Client: A phenylalanine on one of the target's helices lies among small polar and acidic residues, with the nanobody's framework against it. The target is a plasmid stabilization protein from Moraxella.

Target sequence: MNNITYTVVYEPRVLDALTEISFYYAEKGGQELADKMFDNIVMQLDKLEFMPFGCQKTDFCEDIRRMVIKTPPYLAYYTVVETQVRILELIHASKDQDLIRQKYENF

Starting nanobody: QVQLQESGGGLVQPGGSLRLSCAASGSLFSISAMGWYRQAPGKQREPVAISLASGRLKYAEPVKGRFTISRDNAQNKVYLQMNSLKPEDTAVYYCWLFSPRSVRYSWGQGTQVTVSS

Backbone model:
């Protein structure tokens, strides 16, 4: 078994995405909804501290994996480097993923 | 621990202006998202204006064109210039900071803004 402890770290653009998501839900349904959606996303990402290799690899980069978050419907792209799980992107599930593919195809 | 202190609230007539200031502590101020939320009596706290870590700005629809957020990273301050104030802008205004290292919000104590004729 592994005794390695992983730490989830966020790229700055992901922190801005989280802020924008919270802003969006607060305008749509109030701050309580925004807090719930924020907490759900962070709780899903925190699972990667224990299961960093559980999500499917992307087809464009072996070192990048994708987590599907259903509520709210988002995709988190991440990589594992040493003992860090680095969250690279957080995008709405309906958004065109070709931009992510282009950005990371030579990662 | 991050501490946030708001100032600049007060009583103003409709059509008037106020400028809110928020002083923050911490060396990571420039890479944090910061902004302003407000809470009117009987309502949930709602966003007003946010300065993202990237430098992008976002405004809630009711305040677009009337309010301007700005920051001074050298002084660890964020400002909210409020023009063309309306009675519906009456609320307690809270400074807010999202810390990247703890993935945690920090809130100020709030400053009262009252718009009344």
């Amino acid at each position: 078994m592994n005794n390695i402890t992983y730490t989830v770290v966020y790229e700055p653009r992901v922190l801005d995405a989280l802020t924008e998501i919270s802003f969006y839900y607060a305008e749509k349904g109030g701050q309580e909804l925004a807090d719930k959606m924020f907490d759900n996303i962070v709780m899903q990402l925190d699972k990667l501290e224990f299961m960093p290799f559980g999500c499917q690899k992307t087809d464009f980069c072996e070192d990048i994996r994708r987590m599907v978050i259903k509520t709210p419907p988002y995709l988190a792209y991440y990589t594992v480097v040493e003992t860090q799980v680095r969250i690279l992107e957080l995008i709405h599930a309906s958004k065109d993923q070709d931009l992510i593919r282009q950005k990371y195809e030579n990662f | 621990q991050v501490q946030l202190q708001e100032s600049g609230g007060g009583l103003v007539q409709p059509g008037g202006s106020l400028r809110l200031s928020c002083a923050a502590s911490g060396s990571l101020f420039s890479i944090s998202a910061m902004g302003w939320y407000r809470q009117a009596p009987g309502k949930q706290r709602e966003p007003v204006a946010i300065s993202l870590a990237s430098g992008r700005l976002k405004y809630a629809e009711p305040v677009k064109g009337r309010f301007t957020i700005s920051r001074d990273n050298a002084q660890n301050k964020v400002y909210l210039q409020m023009n063309s104030l309306k009675p519906e802008d009456t609320a307690v205004y809270y400074c807010w900071l999202f810390s990247p290292r703890s993935v945690r919000y920090s809130w100020g104590q709030g400053t009262q803004v009252t718009v009344s004729s």

What surrounds that ring?

Consultant: It is target F23, on a helical stretch that also presents L15, D16, T19 and E20, with F38 further along the chain. The nanobody covers this site with CDR2, CDR3 and framework residues. All structures and binding effects here come from prediction rather than experiment. Numbering runs sequentially along each chain, without an antibody scheme. Mutations are always in the nanobody, and each mutant is compared with the parent, the best design so far.

Client: What about L52M with R56S, both in CDR2? L52 rests against target D16, T19 and E20, and R56 forms a salt bridge with E20.

Consultant: Predicted binding is essentially unchanged, so the parent stays. M52 keeps D16 and E20 but loses T19, and S56 makes no lasting contact. The salt bridge seems dispensable, at least in this combination.

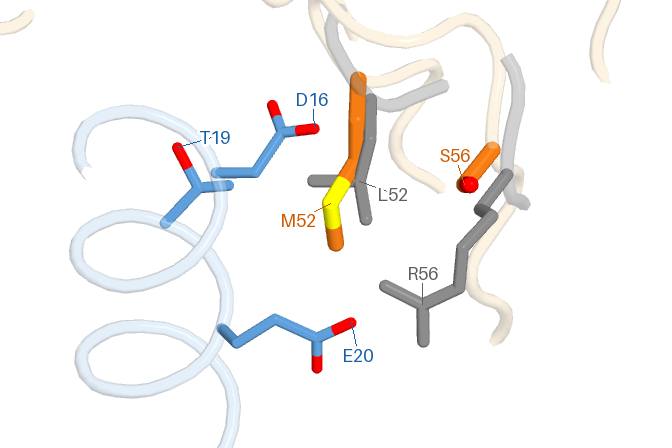
L52M and R56S near target D16, T19 and E20, with old side chains gray, new ones orange and target residues blue. These views use one predicted model apiece and draw its polar contacts as dashes; only those that persist from model to model count as bonds in the text.

Client: Suppose R56S is paired with F98Y. In CDR3, F98 sits among target L15, L18 and F38.

Consultant: That pair is predicted to diminish binding sharply. Y98 touches the same residues, the salt bridge goes, and nanobody A33 and Y37 pick up target T19 and Q31. Since R56S was tolerated before, I suspect the tyrosine, whose hydroxyl may be costly to bury in a greasy patch.

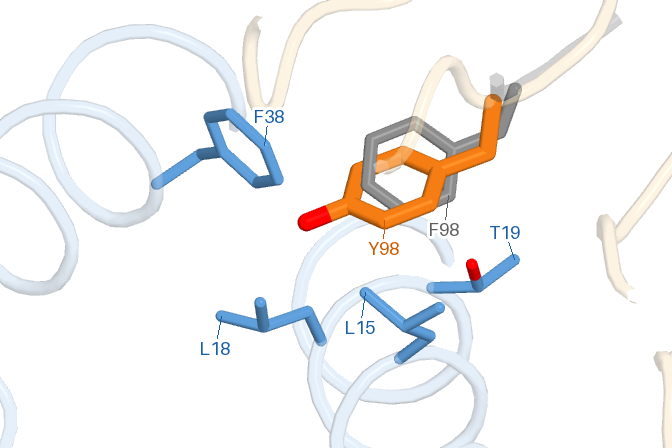
F98Y with target L15, L18, T19 and F38.

Client: And I50N with Y105E? I50, in CDR2, lies against target T19 and F23. Y105, in CDR3, hydrogen-bonds to target S22 and touches F38.

Consultant: The modelled interface deteriorates severely, and no reliable bound arrangement emerges. Putting polar or charged groups against two phenylalanines is a plausible cause, but I can't divide the blame.

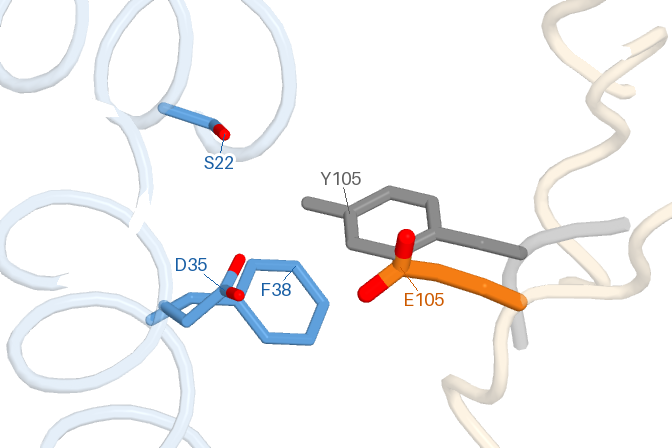
Y105E with target S22, D35 and F38.

Client: What if Y105S alone replaces that tyrosine and its contacts with target S22 and F38?

Consultant: The predicted effect is neutral, and the parent is kept. S105 has no stable partner, so the tyrosine's contacts apparently add little. The previous loss probably came from I50N, the glutamate's charge, or both.

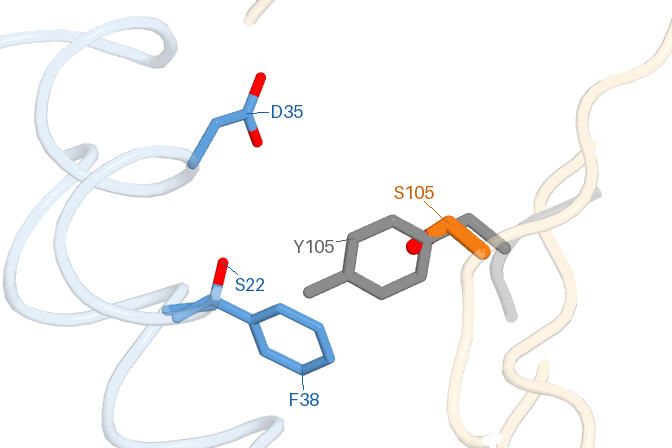
Y105S with target S22, D35 and F38.

Client: How about S54V with K58H, in CDR2? S54 hydrogen-bonds to target D16 through backbone and side chain, and K58 lies along target E20 and F23.

Consultant: This mutant is predicted to bind more weakly. V54 keeps only the backbone bond, though it touches D16. H58 retains both neighbours and hydrogen-bonds to E20. Elsewhere, nanobody A33 reaches target T19 and Y105 leaves F38. Losing the serine's hydroxyl or the lysine's charge could each hurt beside these acids.

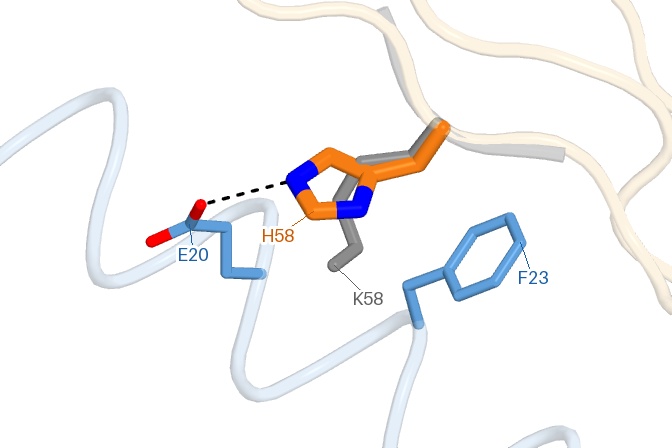
K58H with target E20 and F23.

Client: Then A53L, also in CDR2, where the alanine offers just a backbone hydrogen bond to target D16?

Consultant: It is predicted to boost binding, and this mutant becomes the parent. L53 keeps that bond and reaches target P12, L15 and D16. It probably buries nonpolar surface that alanine is too short to cover, enough to outweigh losing the S54 side-chain bond to D16 and the Y105 contact with F38.

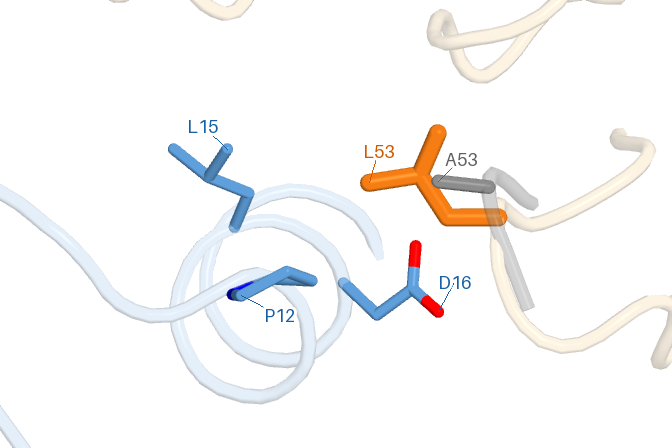
A53L with target P12, L15 and D16.

Client: What do R56T and R104I do? R56 pairs with target E20, while R104, in CDR3, only grazes target F38 and V42.

Consultant: The predicted effect is negative. Neither new side chain holds a contact, although nanobody V103 gains F38. Removing two positive charges may matter against an acidic site, but the earlier tolerance of R56S argues against blaming the salt bridge alone.

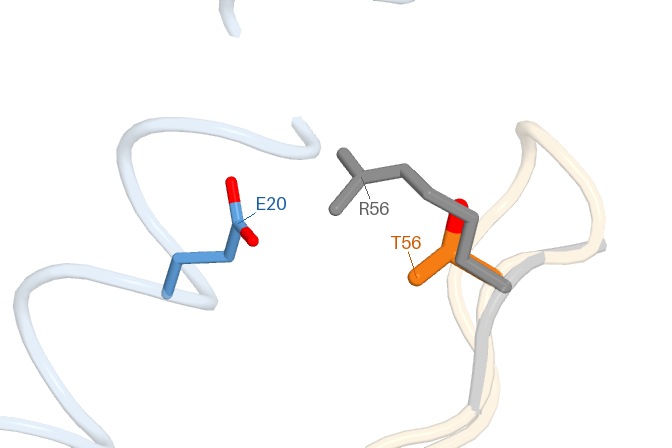
R56T with target E20.

Client: And A33P with R56E? A33, in CDR1, is at the fringe of target D16 and T19, and R56 still has its salt bridge to E20.

Consultant: The modelled interface improves, so both mutations enter the parent. P33 settles against target L15 and T19. In CDR3, P100 gains target L15, V103 gains V42 and Y105 regains F38. E56 sits near the like-charged E20, which should be unfavorable, so the added packing is the likelier explanation, though neither mutation is isolated.

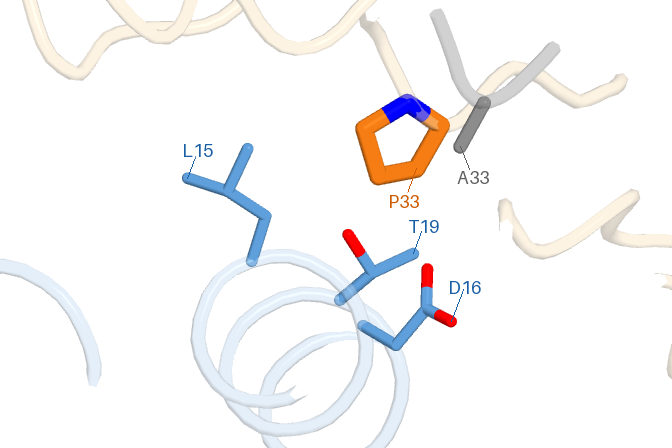
A33P with target L15, D16 and T19.

Client: What about P33K with F98I? Both old residues touch target L15, with P33 also meeting T19 and F98 meeting L18 and F38.

Consultant: The mutant is predicted to bind far more weakly, and the model cannot place it with confidence. A long, charged lysine may not fit the proline's space, and isoleucine's branch near the backbone may suit position 98 poorly. Either could be responsible.

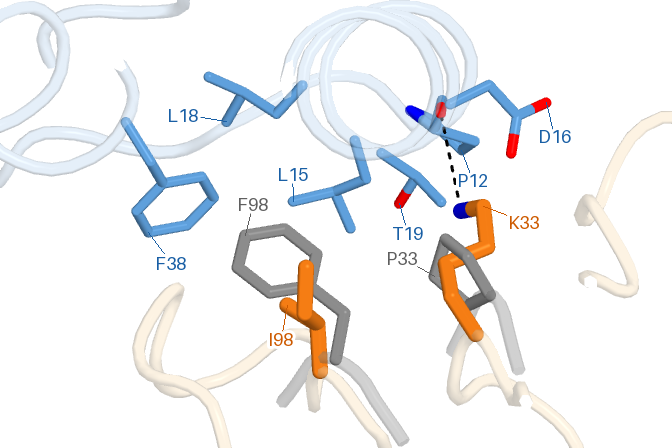
F98I and P33K with target P12, L15, D16, L18, T19 and F38.

Client: Take L52D with F98Y. The leucine covers target D16, T19 and E20, and the phenylalanine L15, L18 and F38.

Consultant: The predicted effect is strongly negative. D52 keeps only D16, setting acid against acid, while Y98 retains the same neighbours. Nanobody V103 gains F38, but framework E61 loses its backbone bond to target E27. Repulsion probably adds to any cost of burying the hydroxyl.

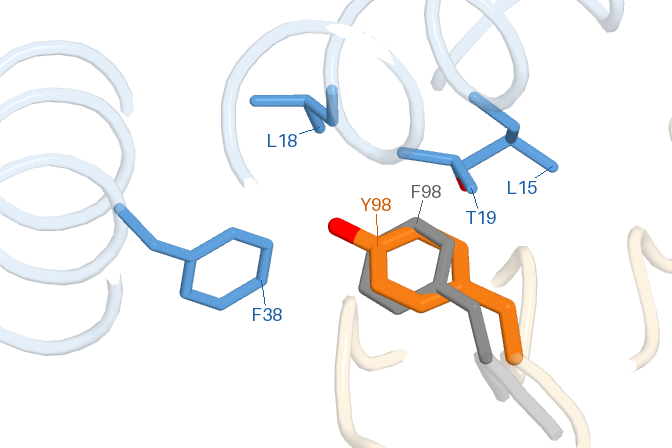
F98Y with target L15, L18, T19 and F38.

Client: And F98Y, in that same patch, with S54G? The serine now bonds to target D16 only through its backbone.

Consultant: Together they are predicted to diminish binding. G54 keeps the bond. Y98 gives up target L18 and hydrogen-bonds to the side chain and backbone of T19. Nanobody V103 gains L18 and F38, while P100 loses L15. Even with partners for its hydroxyl, tyrosine brings no net gain here, though glycine's flexibility may also cost something.

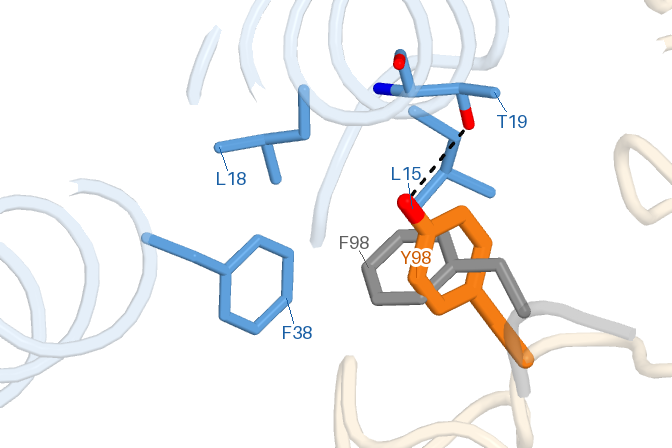
F98Y beside target L15, L18, T19 and F38.

Client: What does K58E do alone? In this parent, K58 lies against target E20 and forms a salt bridge with it.

Consultant: The modelled interface deteriorates. E58 still touches E20, but attraction becomes repulsion. With nanobody E56 already near that glutamate, the lysine is probably a useful counter-charge.

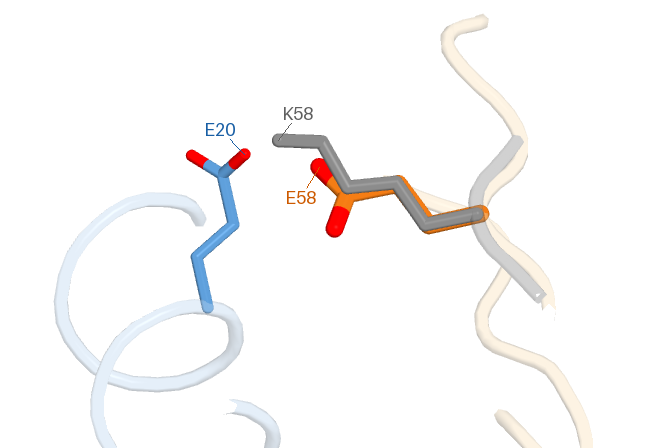
K58E with target E20.

Client: And L52H, replacing the leucine that spans target D16, T19 and E20?

Consultant: It is predicted to bind more weakly. H52 touches only D16, and nanobody L53 loses its packing there. E56 moves away from E20, A60 gains target F23, and F98 and Y105 gain T19. The interface seems to shift around a polar ring that fits less well than leucine.

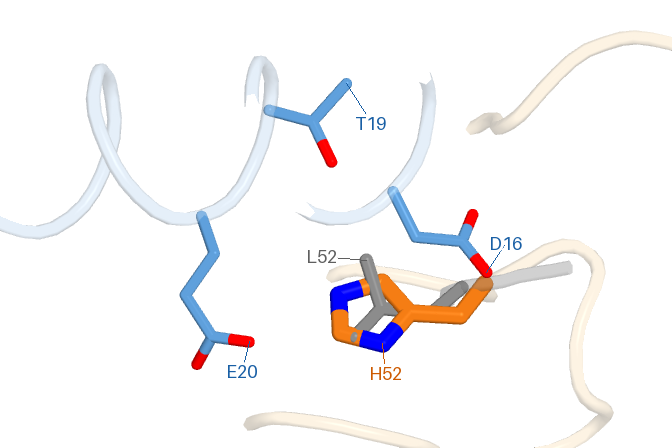
L52H with target D16, T19 and E20.

Client: How about L53H with S54H? L53 contacts target P12, L15 and D16, and both residues make backbone bonds to D16.

Consultant: The predicted effect is negative. The backbone bonds survive, and H54 adds packing and a side-chain bond to D16, but the H53 side chain reaches only P12. The new polar contact apparently cannot replace leucine's cover of L15.

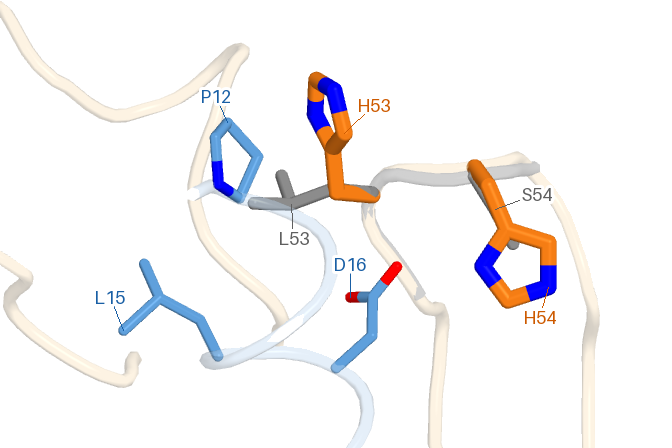
L53H and S54H with target P12, L15 and D16.

Client: Would L53Y with S54Y, at those same positions by target P12, L15 and D16, behave differently?

Consultant: These too are predicted to diminish binding. Both tyrosines keep the backbone bonds and touch P12, and Y54 reaches target R13. L15 again loses its contact with position 53, suggesting that shape matters more than bulk, although position 54 also changes in both mutants.

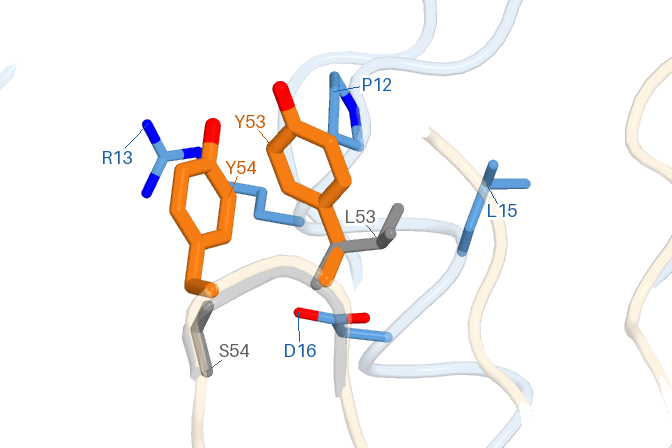
L53Y and S54Y with target P12, R13, L15 and D16.

Client: What about I31T in CDR1, where the isoleucine just brushes target L15?

Consultant: Predicted binding stays about level, and the parent is retained. T31 is equally peripheral, which probably explains why its polarity matters so little.

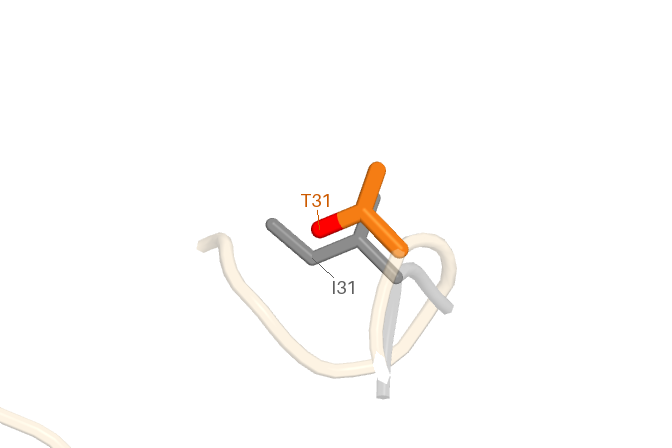
I31T, with no target residue close enough to be drawn.

Client: And L52Y with K58F? L52 lies over target D16, T19 and E20, and K58 pairs with E20.

Consultant: The modelled interface deteriorates badly. Y52 keeps the leucine's neighbours, but F58 trades the salt bridge for contact with target F23. Framework P47 loses target A26, E61 loses its bond to E27, and E56 moves away from E20. The rings may push the framework off the helix, compounding the lost charge.

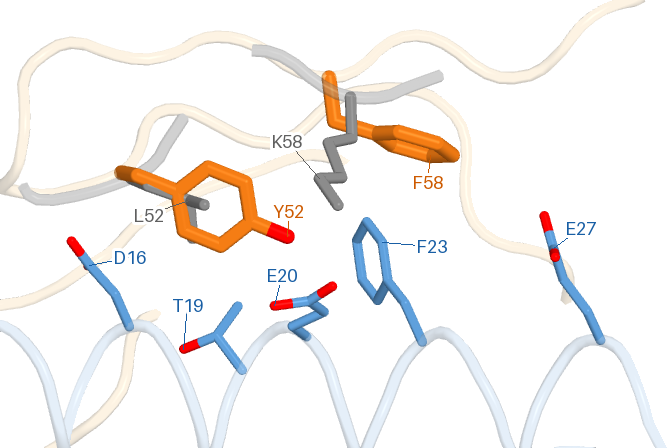
L52Y and K58F with target D16, T19, E20, F23 and E27.

Client: What of F98L with Y105F? F98 touches target L15, L18 and F38, and Y105 touches F38 and hydrogen-bonds to S22.

Consultant: This mutant is predicted to bind more tightly and becomes the parent. L98 keeps L15 and F38, and F105 keeps F38 without the S22 bond. Nanobody P100 and V103 lose target L15 and V42. The contacts only shrink, so they don't explain the gain. A better nonpolar fit is possible, but neither mutation can be credited separately.

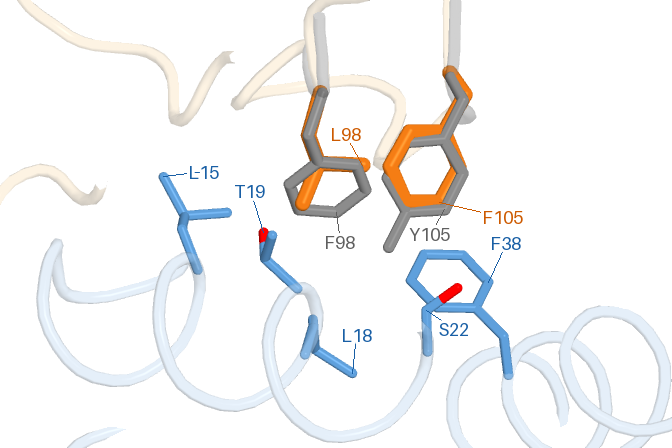
F98L and Y105F with target L15, L18, T19, S22 and F38.

Client: Which design is best overall?

Consultant: That one, carrying A33P, A53L, R56E, F98L and Y105F. It is predicted to bind far more tightly than the start, with a confidently modelled interface.

Final sequence: QVQLQESGGGLVQPGGSLRLSCAASGSLFSISPMGWYRQAPGKQREPVAISLLSGELKYAEPVKGRFTISRDNAQNKVYLQMNSLKPEDTAVYYCWLLSPRSVRFSWGQGTQVTVSS

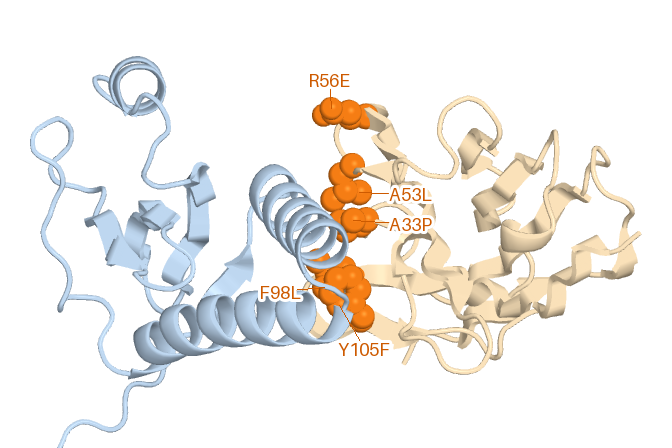
The whole final complex, with the target pale blue, the nanobody pale orange and side chains that differ from the start as orange spheres.

Client: So what does this target want from a binder?

Consultant: The predictions favor nonpolar cover around target L15, T19 and F38. Leucine at nanobody position 53 has the clearest support, while P33, L98 and F105 come from improving pairs. They also favor keeping leucine at 52, though methionine appears tolerated, and a positive K58 beside target E20. The best model retains I50 and P47 against target F23, backbone bonds from 53 and 54 to target D16, and framework contacts with target E27, Q31, E32 and D35. Positions 31, 56 and 105 look more forgiving.

They disfavor acid at 58 and histidine at 52. With less certainty, because the mutations come in pairs, they also argue against acid or tyrosine at 52, rings at 53 and 54, tyrosine at 98, and polar or charged replacements at 33 and 50.